Engineer: The target is a TauD/TfdA-like domain-containing protein from Acinetobacter: MHGDCLVSSLKDSISSSGFLIIDNVNSMDDVLDITQSLGEIRTLNKKDIQVIQPSTKEKSKSKSLSYFHGFEDFPLHNDTVFWEQPARYIIFYMQEKSNTSTIILDRNEVKRILNIFFNKKPIFLKKKETGISYSFPLLGNSNEYICYDPCYMKPINDDAKLFVQELENSVSKAVPIQWIGNRLVIVDNWYVLHGRKAVDSADFDRKLFRFYRA

The starting design is a 94-residue minibinder: MSLKEKVEELIEEVEEVMKKYEKTLTENQRRKLKFIIIFLKESLKVIEEQEEEIKESGEVSEERKEWFEEFKEDLREVLKEITKDVREIVKENQ

Folding the sequences together gives this model.
């Protein structure tokens, strides 16, 4: 009873806008404890927690660095679209202050876009871990969650190109989240899109921690 | 058989499966076949539009031609997956 009540409260707090900010979180151990009720951690590349930092060795040459969606400009997207079912929750944590910001297109704005395309046929080719498949941005019948990442999904018809354009036009409506230090951000990866806006001088020494639950 | 003909043939096959098993398909199977038909029909439109544009215009960029060749290669791979999925649905309804 008590644990179920606590879980519902955290998930309810996230669901209203599709994200939640928790400040004064001083350690990764606290992050893990706070977010434990959201579900089990889903491993990516054999690591539970990813560290996103533009000054890492990946900066030296790997094109895969751009797919960590760290401190460079990144368009609005979902994470883990190459899984059969994308992760439900993304947990971002930064101990330091940074001049960069995460942007989030909240649940209401995502729903507005999906409604524009309700009677359209936006189709994509999507890279998966074991090949390529077809895709629609609308997935999951019970909640109609969104699944889009331009790094993995190619629009193939005019409706899909218009869908991508509508997302690009919606960036100005995204909510900026500043990294003020000891900040935890939980993102409902099924109902919002997120991205990043770099500023003129990115803080390359700063580490953004990311992991997935459920 | 050309890629366009393969797509056309597969559309007809899926439509026939939906009619034949209309009363025995599960909700999930019926939804999957509907998505497959939409994807195939839209892919056919893409093929037809690109082939017509390339034939009528000698000034199509090399980037556009490269995109179309990549798309066709990817589509061939996706068609194999669709064929497998349709065959599995047929087996489950026999």
């Amino acid at each position: 009873m008590h644990g179920d009540c606590l879980v519902s409260s955290l998930k309810d707090s996230i669901s209203s806008s599709g994200f939640l900010i928790i400040d004064n979180v001083n350690s990764m151990d606290d992050v893990l404890d706070i977010t434990q009720s959201l579900g089990e951690i889903r491993t990516l590349n054999k690591k539970d927690i990813q560290v996103i930092q533009p000054s890492t060795k990946e900066k030296s040459k790997s094109k895969s660095l751009s797919y960590f969606h760290g401190f460079e400009d990144f368009p609005l997207h979902n994470d883990t679209v190459f899984w059969e079912q994308p992760a439900r929750y993304i947990i971002f944590y930064m101990q330091e202050k940074s001049n960069t910001s995460t942007i989030i297109l909240d649940r209401n704005e995502v729903k507005r876009i999906l409604n524009i395309f309700f009677n359209k046929k936006p189709i994509f080719l999507k890279k998966k871990e074991t090949g390529i498949s077809y895709s629609f941005p609308l997935l999951g019948n019970s909640n109609e969650y969104i699944c889009y990442d331009p790094c993995y999904m190619k629009p193939i018809n005019d409706d899909a190109k218009l869908f991508v354009q509508e997302l690009e036009n919606s960036v100005s409506k995204a909510v900026p989240i500043q990294w003020i230090g000891n900040r935890l951000v939980i993102v409902d990866n099924w109902y919002v899109l997120h991205g990043r806006k770099a500023v003129d001088s990115a803080d390359f020494d700063r580490k953004l921690f990311r992991f997935y639950r459920a | 058989m050309s890629l366009k003909e393969k797509v056309e043939e597969l559309i007809e096959e899926v439509e026939e499966v939906m009619k034949k098993y209309e009363k025995t398909l599960t909700e999930n199977q019926r939804r999957k076949l509907k998505f497959i038909i939409i994807f195939l029909k839209e892919s056919l439109k893409v093929i037809e539009e690109q082939e017509e544009e390339i034939k009528e215009s000698g000034e199509v960029s090399e980037e556009r031609k490269e995109w179309f060749e990549e798309f066709k290669e990817d589509l061939r791979e996706v068609l194999k997956e669709i064929t497998k999925d349709v065959r599995e649905i047929v087996k489950e309804n026999q």

How does it sit?

Analyst: Its second and third helices lie against the target. The binder's Phe39 is central, meeting a hydrophobic patch of target Ile123, Leu125, Tyr134 and Ile156, while its Glu42, Glu70 and Asp74 make polar contacts nearby. Residues we mention above 100 are all the target's, and the rest are the binder's. These structures and outcomes are computed, not measured, however plausible they seem.

Engineer: Val78 rests against target Ile132, Ser133 and Tyr134, and Glu81 grazes the first two. Does Val78 to Leu with Glu81 to His improve binding?

Analyst: No, predicted binding stays about the same, so we keep the start. Leu78 meets the same residues as valine, and His81 only brushes Ile132. This spot seems to tolerate a larger aliphatic side chain.

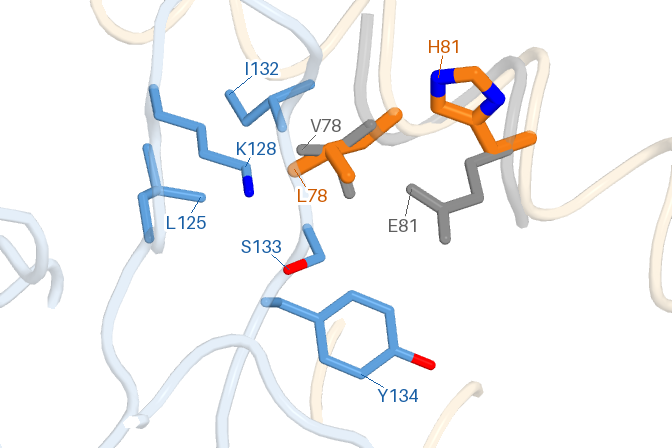
Val78 to Leu and Glu81 to His near Ile132, Ser133 and Tyr134, with old side chains gray, new ones orange and target residues blue. Dashes in these pictures mark polar contacts in a single prediction; the text goes by what most predictions agree on, which may be fewer bonds.

Engineer: Ile38 touches target Lys121 and Phe136, Glu77 touches Ile132, and Glu81 is peripheral. Do Ile38 to Trp, Glu77 to Trp and Glu81 to Leu hold the target more firmly?

Analyst: No, far less firmly in the prediction. No reliable placement emerges. The bulky tryptophans may crowd the interface, though no single mutation can be blamed.

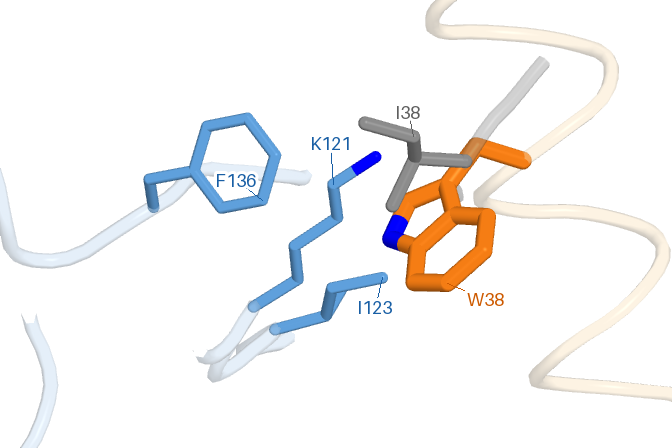
Ile38 to Trp beside target Lys121, Ile123 and Phe136.

Engineer: Lys32 grazes target Tyr134, Glu42 touches Lys121 and Ile123 and hydrogen-bonds to Asn157, and Glu70 pairs with Lys154. Is binding enhanced by Lys32 to Trp, Glu42 to Arg and Glu70 to Arg?

Analyst: No, it is predicted to be greatly diminished, with no dependable binding arrangement. Replacing acids with arginines beside target lysines probably turns attraction into repulsion.

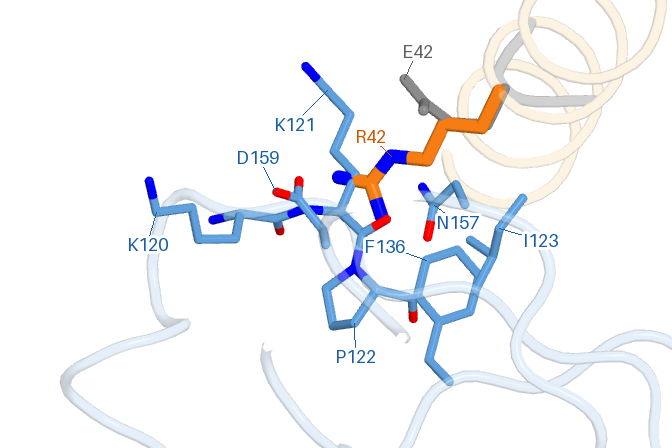
Glu42 to Arg, overlaid on the earlier design's pose, near target Lys121, Ile123 and Asn157.

Engineer: Ser43 skims target Ile123 and Ile156, Ile82 leans on Tyr134, and Asp85 just reaches that ring. Do Ser43 to Leu, Ile82 to Ser and Asp85 to Leu strengthen or weaken binding?

Analyst: They are predicted to weaken it sharply. Leu43 reaches Tyr134 and Ile156, but positions 82 and 85 disengage, and Phe39 loses Leu125. Leucine may disturb the central fit, while serine seems too small to cover Tyr134.

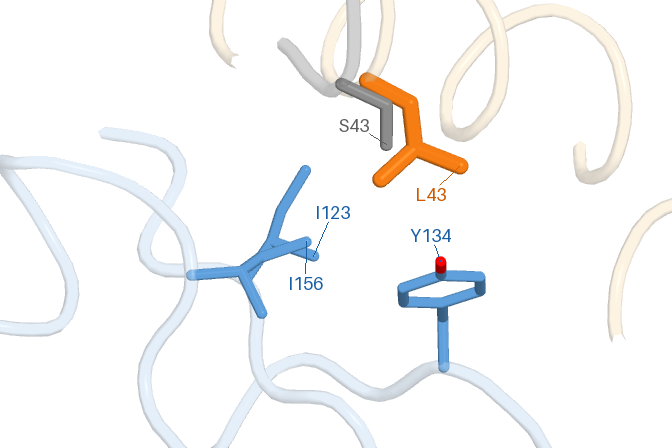
Ser43 to Leu among target Ile123, Tyr134 and Ile156.

Engineer: Val46 touches target Asn157, Phe71 covers Leu125 and Ile156, and Ile82 meets Tyr134. Where does the variant with Val46 to Leu, Phe71 to Lys and Ile82 to Pro land?

Analyst: Far below the start in the predictions, without a trustworthy pose. Lysine brings charge to a hydrophobic patch, and proline tends to break helices, so either could be responsible.

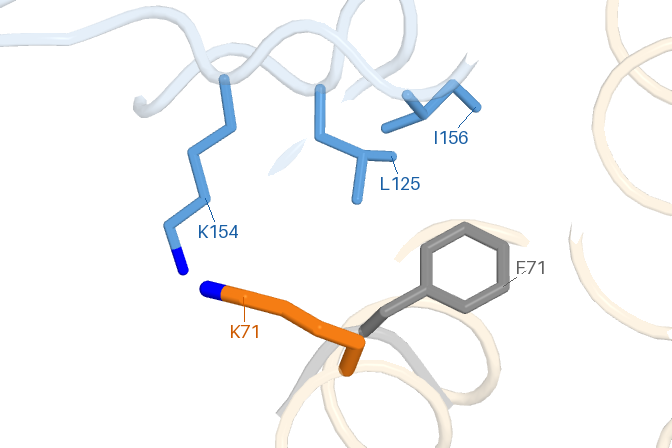
Phe71 to Lys, overlaid on the earlier design's pose, near target Leu125, Lys154 and Ile156.

Engineer: Arg31 hydrogen-bonds to target Asn141, while Ile36 and, faintly, Lys32 touch Tyr134. Would Arg31 to Thr, Lys32 to Trp and Ile36 to Pro make a stronger or weaker candidate?

Analyst: Much weaker, the modelling suggests. Pro36 still meets Tyr134, but Thr31 and Trp32 find no lasting partner. Farther along, Glu42 loses Lys121 and Val46 loses Asn157, perhaps because proline distorts the second helix.

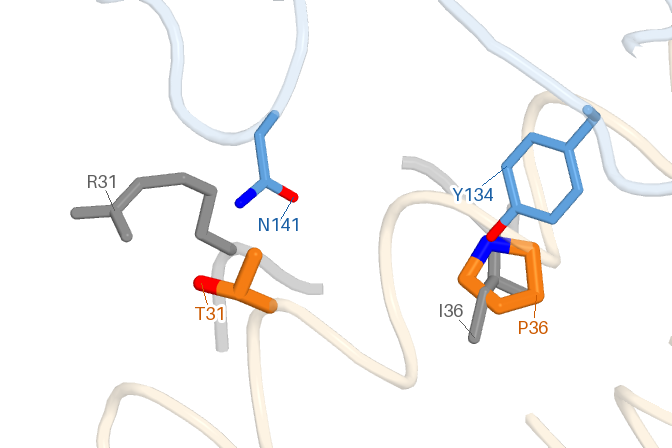
Arg31 to Thr and Ile36 to Pro with target Tyr134 and Asn141.

Engineer: Arg31 contacts target Asn141, Phe39 occupies the central patch, and Glu77 touches Ile132. Do Arg31 to Ile, Phe39 to Asp and Glu77 to Gln improve binding?

Analyst: No, predicted binding is far worse, and the binder has no clear placement. Asp39 is the likeliest cause, since burying a carboxylate among hydrophobic side chains is costly.

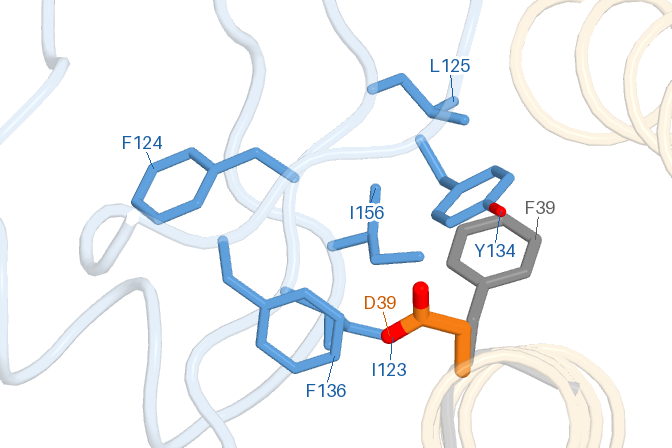
Phe39 to Asp, overlaid on the earlier design's pose, near target Ile123, Leu125, Tyr134 and Ile156.

Engineer: With Arg31 bonded to target Asn141 and Phe71 against Leu125 and Ile156, do Arg31 to Gln and Phe71 to Tyr give a firmer hold?

Analyst: No, the computed hold is much looser. Tyr71 keeps phenylalanine's partners, but Gln31 hardly reaches Asn141, and the Glu42–Lys121 and Val46–Asn157 contacts disappear. The lost hydrogen bond or added hydroxyl may matter, but the contacts don't fully explain so large a drop.

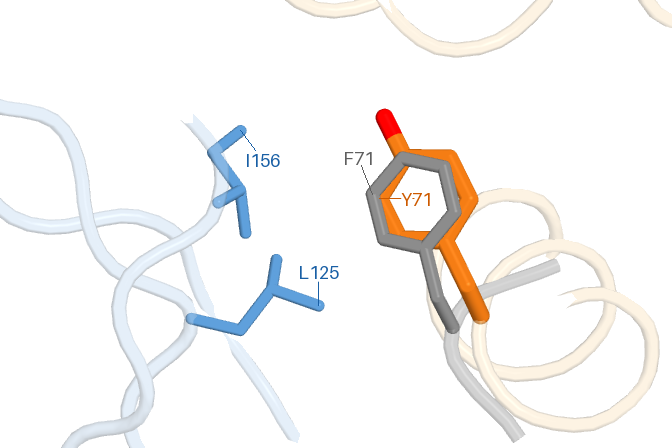
Phe71 to Tyr beside target Leu125 and Ile156.

Engineer: Ile38 lies against target Lys121 and Phe136, and Glu49 sits near Asp158. Is binding enhanced by Ile38 to Thr and Glu49 to Arg?

Analyst: Yes, predicted binding is enhanced, and this becomes the best design so far. Thr38 keeps both neighbors, Arg49 forms a salt bridge with Asp158, and Phe39 trades Ile156 for Phe136. Turning repulsion into attraction at 49 is the likely explanation, although threonine may contribute.

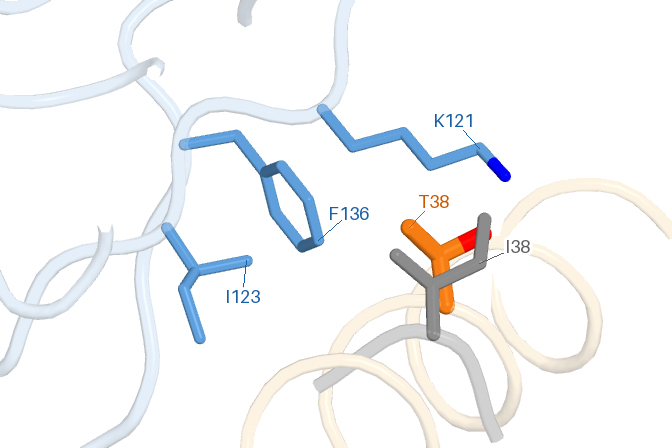
Ile38 to Thr beside target Lys121, Ile123 and Phe136.

Engineer: In that design, Arg31 touches target Asn141, Arg64 has no stable contact, and Asp74 meets Leu125 and Ile132 while pairing with Lys154. Do Arg31 to Tyr, Arg64 to Asp and Asp74 to Glu strengthen or weaken binding?

Analyst: They are predicted to strengthen it, and all three carry forward. Tyr31 hydrogen-bonds to the backbone of Gly140, Glu74 preserves aspartate's contacts, and Asp64 stays off the target. Trp67 also comes against Lys154 and Ile156. The backbone bond and added packing may both help.

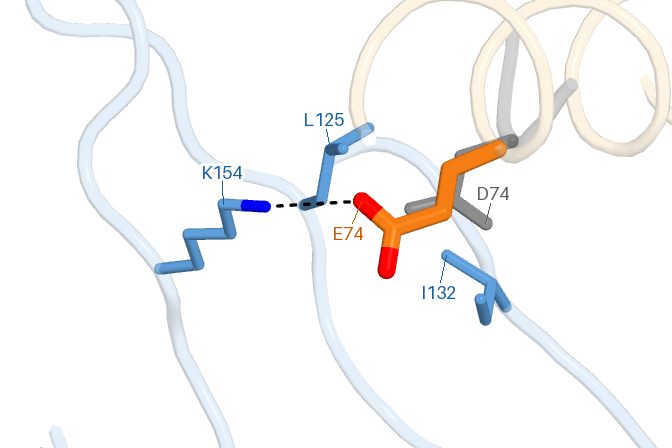
Asp74 to Glu near target Leu125, Ile132 and Lys154.

Engineer: Glu27 has no regular partner, Thr38 touches target Lys121 and Phe136, and Glu42 bonds to Asn157. Where do Glu27 to Gln, Thr38 to Ile and Glu42 to Leu land against the best design so far?

Analyst: Far below it, with no convincing predicted pose. The start accommodates Ile38, so suspicion falls on Leu42, which can neither hydrogen-bond to Asn157 nor complement Lys121's charge.

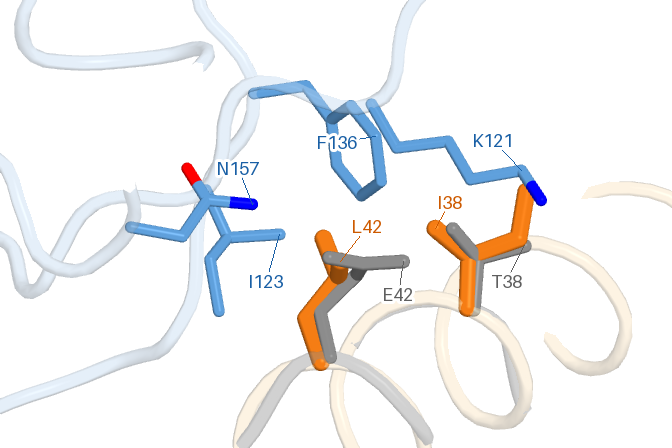
Glu42 to Leu and Thr38 to Ile, overlaid on the earlier design's pose, near target Lys121, Phe136 and Asn157.

Engineer: Lys32 brushes target Tyr134, Thr38 meets Lys121 and Phe136, and Arg49 pairs with Asp158. Would Lys32 to Asn, Thr38 to Val and Arg49 to His be a stronger or weaker candidate?

Analyst: Much weaker, by prediction. Asn32 and Val38 keep the same neighbors, but His49 loses the salt bridge, and Tyr31's backbone bond goes too. Histidine, shorter and mostly neutral, probably substitutes poorly for arginine here.

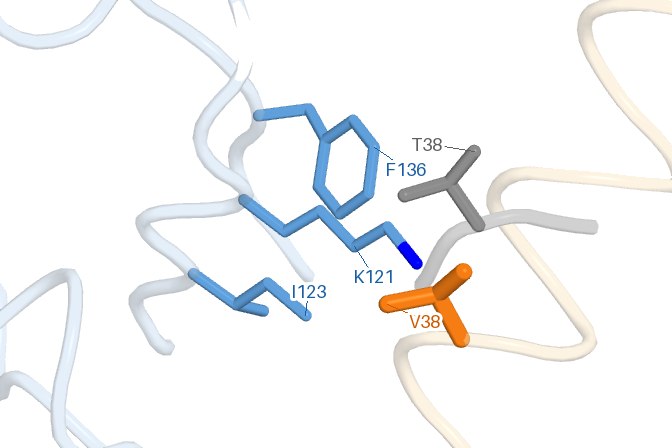
Thr38 to Val beside target Lys121, Ile123 and Phe136.

Engineer: Phe39 contacts target Ile123, Leu125 and Tyr134, and Glu42 bonds to Asn157. Do Phe39 to Asp and Glu42 to Asn improve binding?

Analyst: No, it is expected to be far worse, and no settled pose appears. Again an acid faces the hydrophobic center, while asparagine gives up glutamate's reach and charge. Both could hurt.

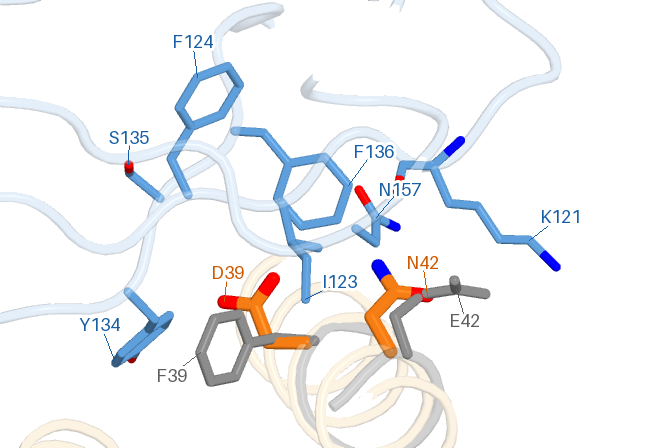
Phe39 to Asp and Glu42 to Asn, overlaid on the earlier design's pose, near target Ile123, Tyr134 and Asn157.

Engineer: Phe39 sits in that same patch, Val46 touches target Ile156 and Asn157, and Trp67 meets Lys154 and Ile156. Do Phe39 to Val, Val46 to Ser and Trp67 to Asp hold the target more firmly?

Analyst: No, much less firmly, as modelled. Val39 retains Ile123 and Tyr134 but misses Leu125, Ser46 only skims Ile156, and Asp67 leaves the interface. Shrinking all three probably removes too much hydrophobic surface.

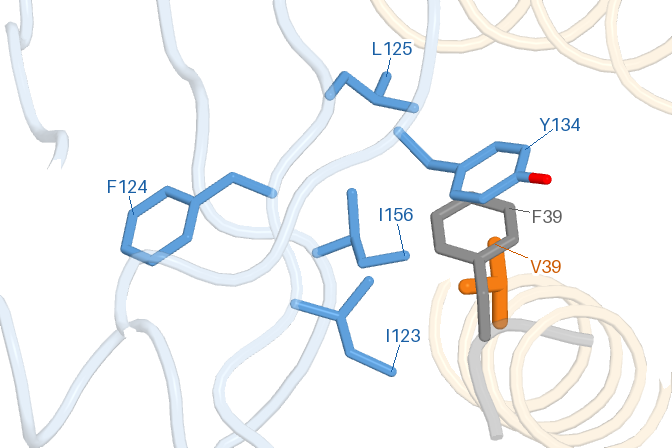
Phe39 to Val near target Ile123, Leu125, Tyr134 and Ile156.

Engineer: Phe35 touches target Phe136, Phe39 covers Ile123, Leu125 and Tyr134, and Asp85 now hydrogen-bonds to Tyr134. Is binding enhanced by Phe35 to Ala, Phe39 to Trp and Asp85 to Glu?

Analyst: Yes, it is enhanced in the prediction, giving a new best design so far. Trp39 keeps phenylalanine's partners, adds Phe136, and is modelled hydrogen-bonding to the backbone at Phe124 and Ser135. Ala35 still touches Phe136, and Glu85 both bonds to and rests against Tyr134. Tryptophan plausibly fills the site better, with alanine making room one turn away, but their effects aren't separated.

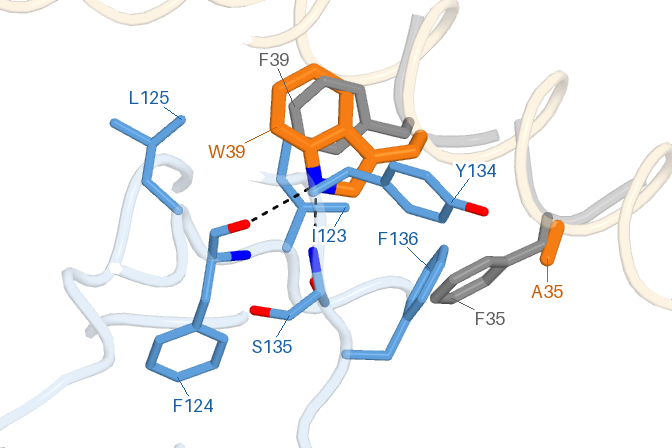
Phe39 to Trp and Phe35 to Ala beside target Ile123, Phe124, Leu125, Tyr134, Ser135 and Phe136.

Engineer: Arg49 pairs with target Asp158, though near the like-charged Lys161. Phe71 touches Ile156, and Ile82 touches Tyr134. Do Arg49 to Gln, Phe71 to Leu and Ile82 to Thr strengthen or weaken binding?

Analyst: They are predicted to weaken it greatly, so none is kept. Leu71 still meets Ile156, but Gln49 disengages, Thr82 scarcely reaches Tyr134, and Tyr31 loses Gly140. Giving up both the salt bridge and hydrophobic bulk is the probable cost.

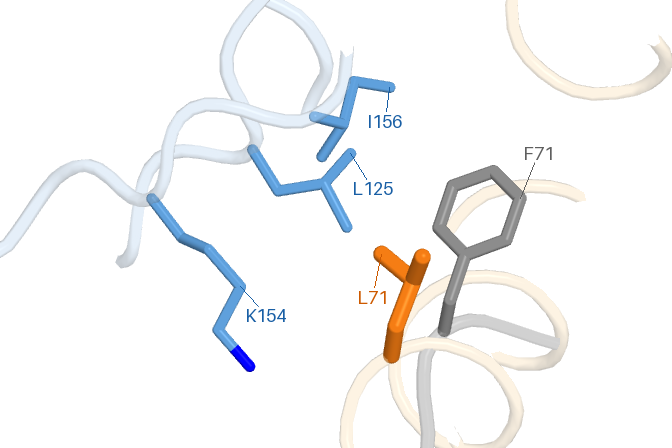
Phe71 to Leu near target Leu125, Lys154 and Ile156.

Engineer: Which design comes out best overall?

Analyst: The one carrying Tyr31, Ala35, Thr38, Trp39, Arg49, Asp64, Glu74 and Glu85. It ranks far above the start, with a confidently predicted interface: MSLKEKVEELIEEVEEVMKKYEKTLTENQRYKLKAIITWLKESLKVIERQEEEIKESGEVSEEDKEWFEEFKEELREVLKEITKEVREIVKENQ

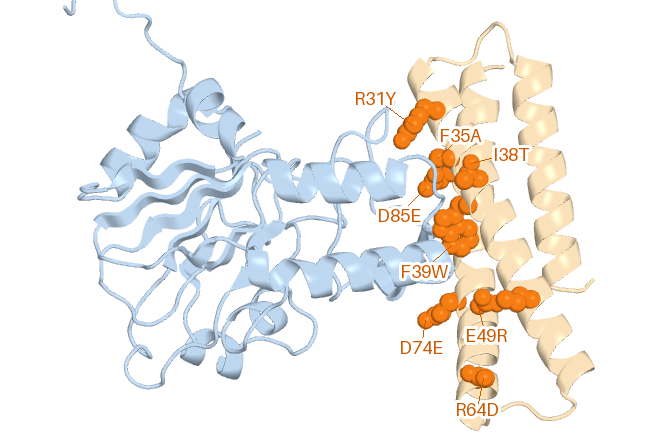
The whole final complex, with the target pale blue, the binder pale orange and side chains that differ from the start as orange spheres.

Engineer: What does this target want from a binder?

Analyst: The predictions favor a large aromatic at binder position 39, against target Ile123, Leu125, Tyr134 and Phe136. The best design uses tryptophan, which also reaches the backbone, with small residues at 35 and 38. Around it belong hydrophobic side chains: Ile36, Val78 and Ile82 on Tyr134, Val46 and Phe71 on Ile156, and Trp67 against Lys154.

At the rim, they favor complementary charges: acids at 70 and 74 for Lys154, Glu42 by Lys121 and Asn157, and Arg49 for Asp158. Tyr31 and Glu85 add hydrogen bonds to Gly140's backbone and Tyr134.

They argue against charged or small residues at 39, prolines in the contacting helices, replacing Glu42, neutralizing Arg49, and trimming the hydrophobic cover. Because every variant combines mutations, each preference for a single position remains an inference.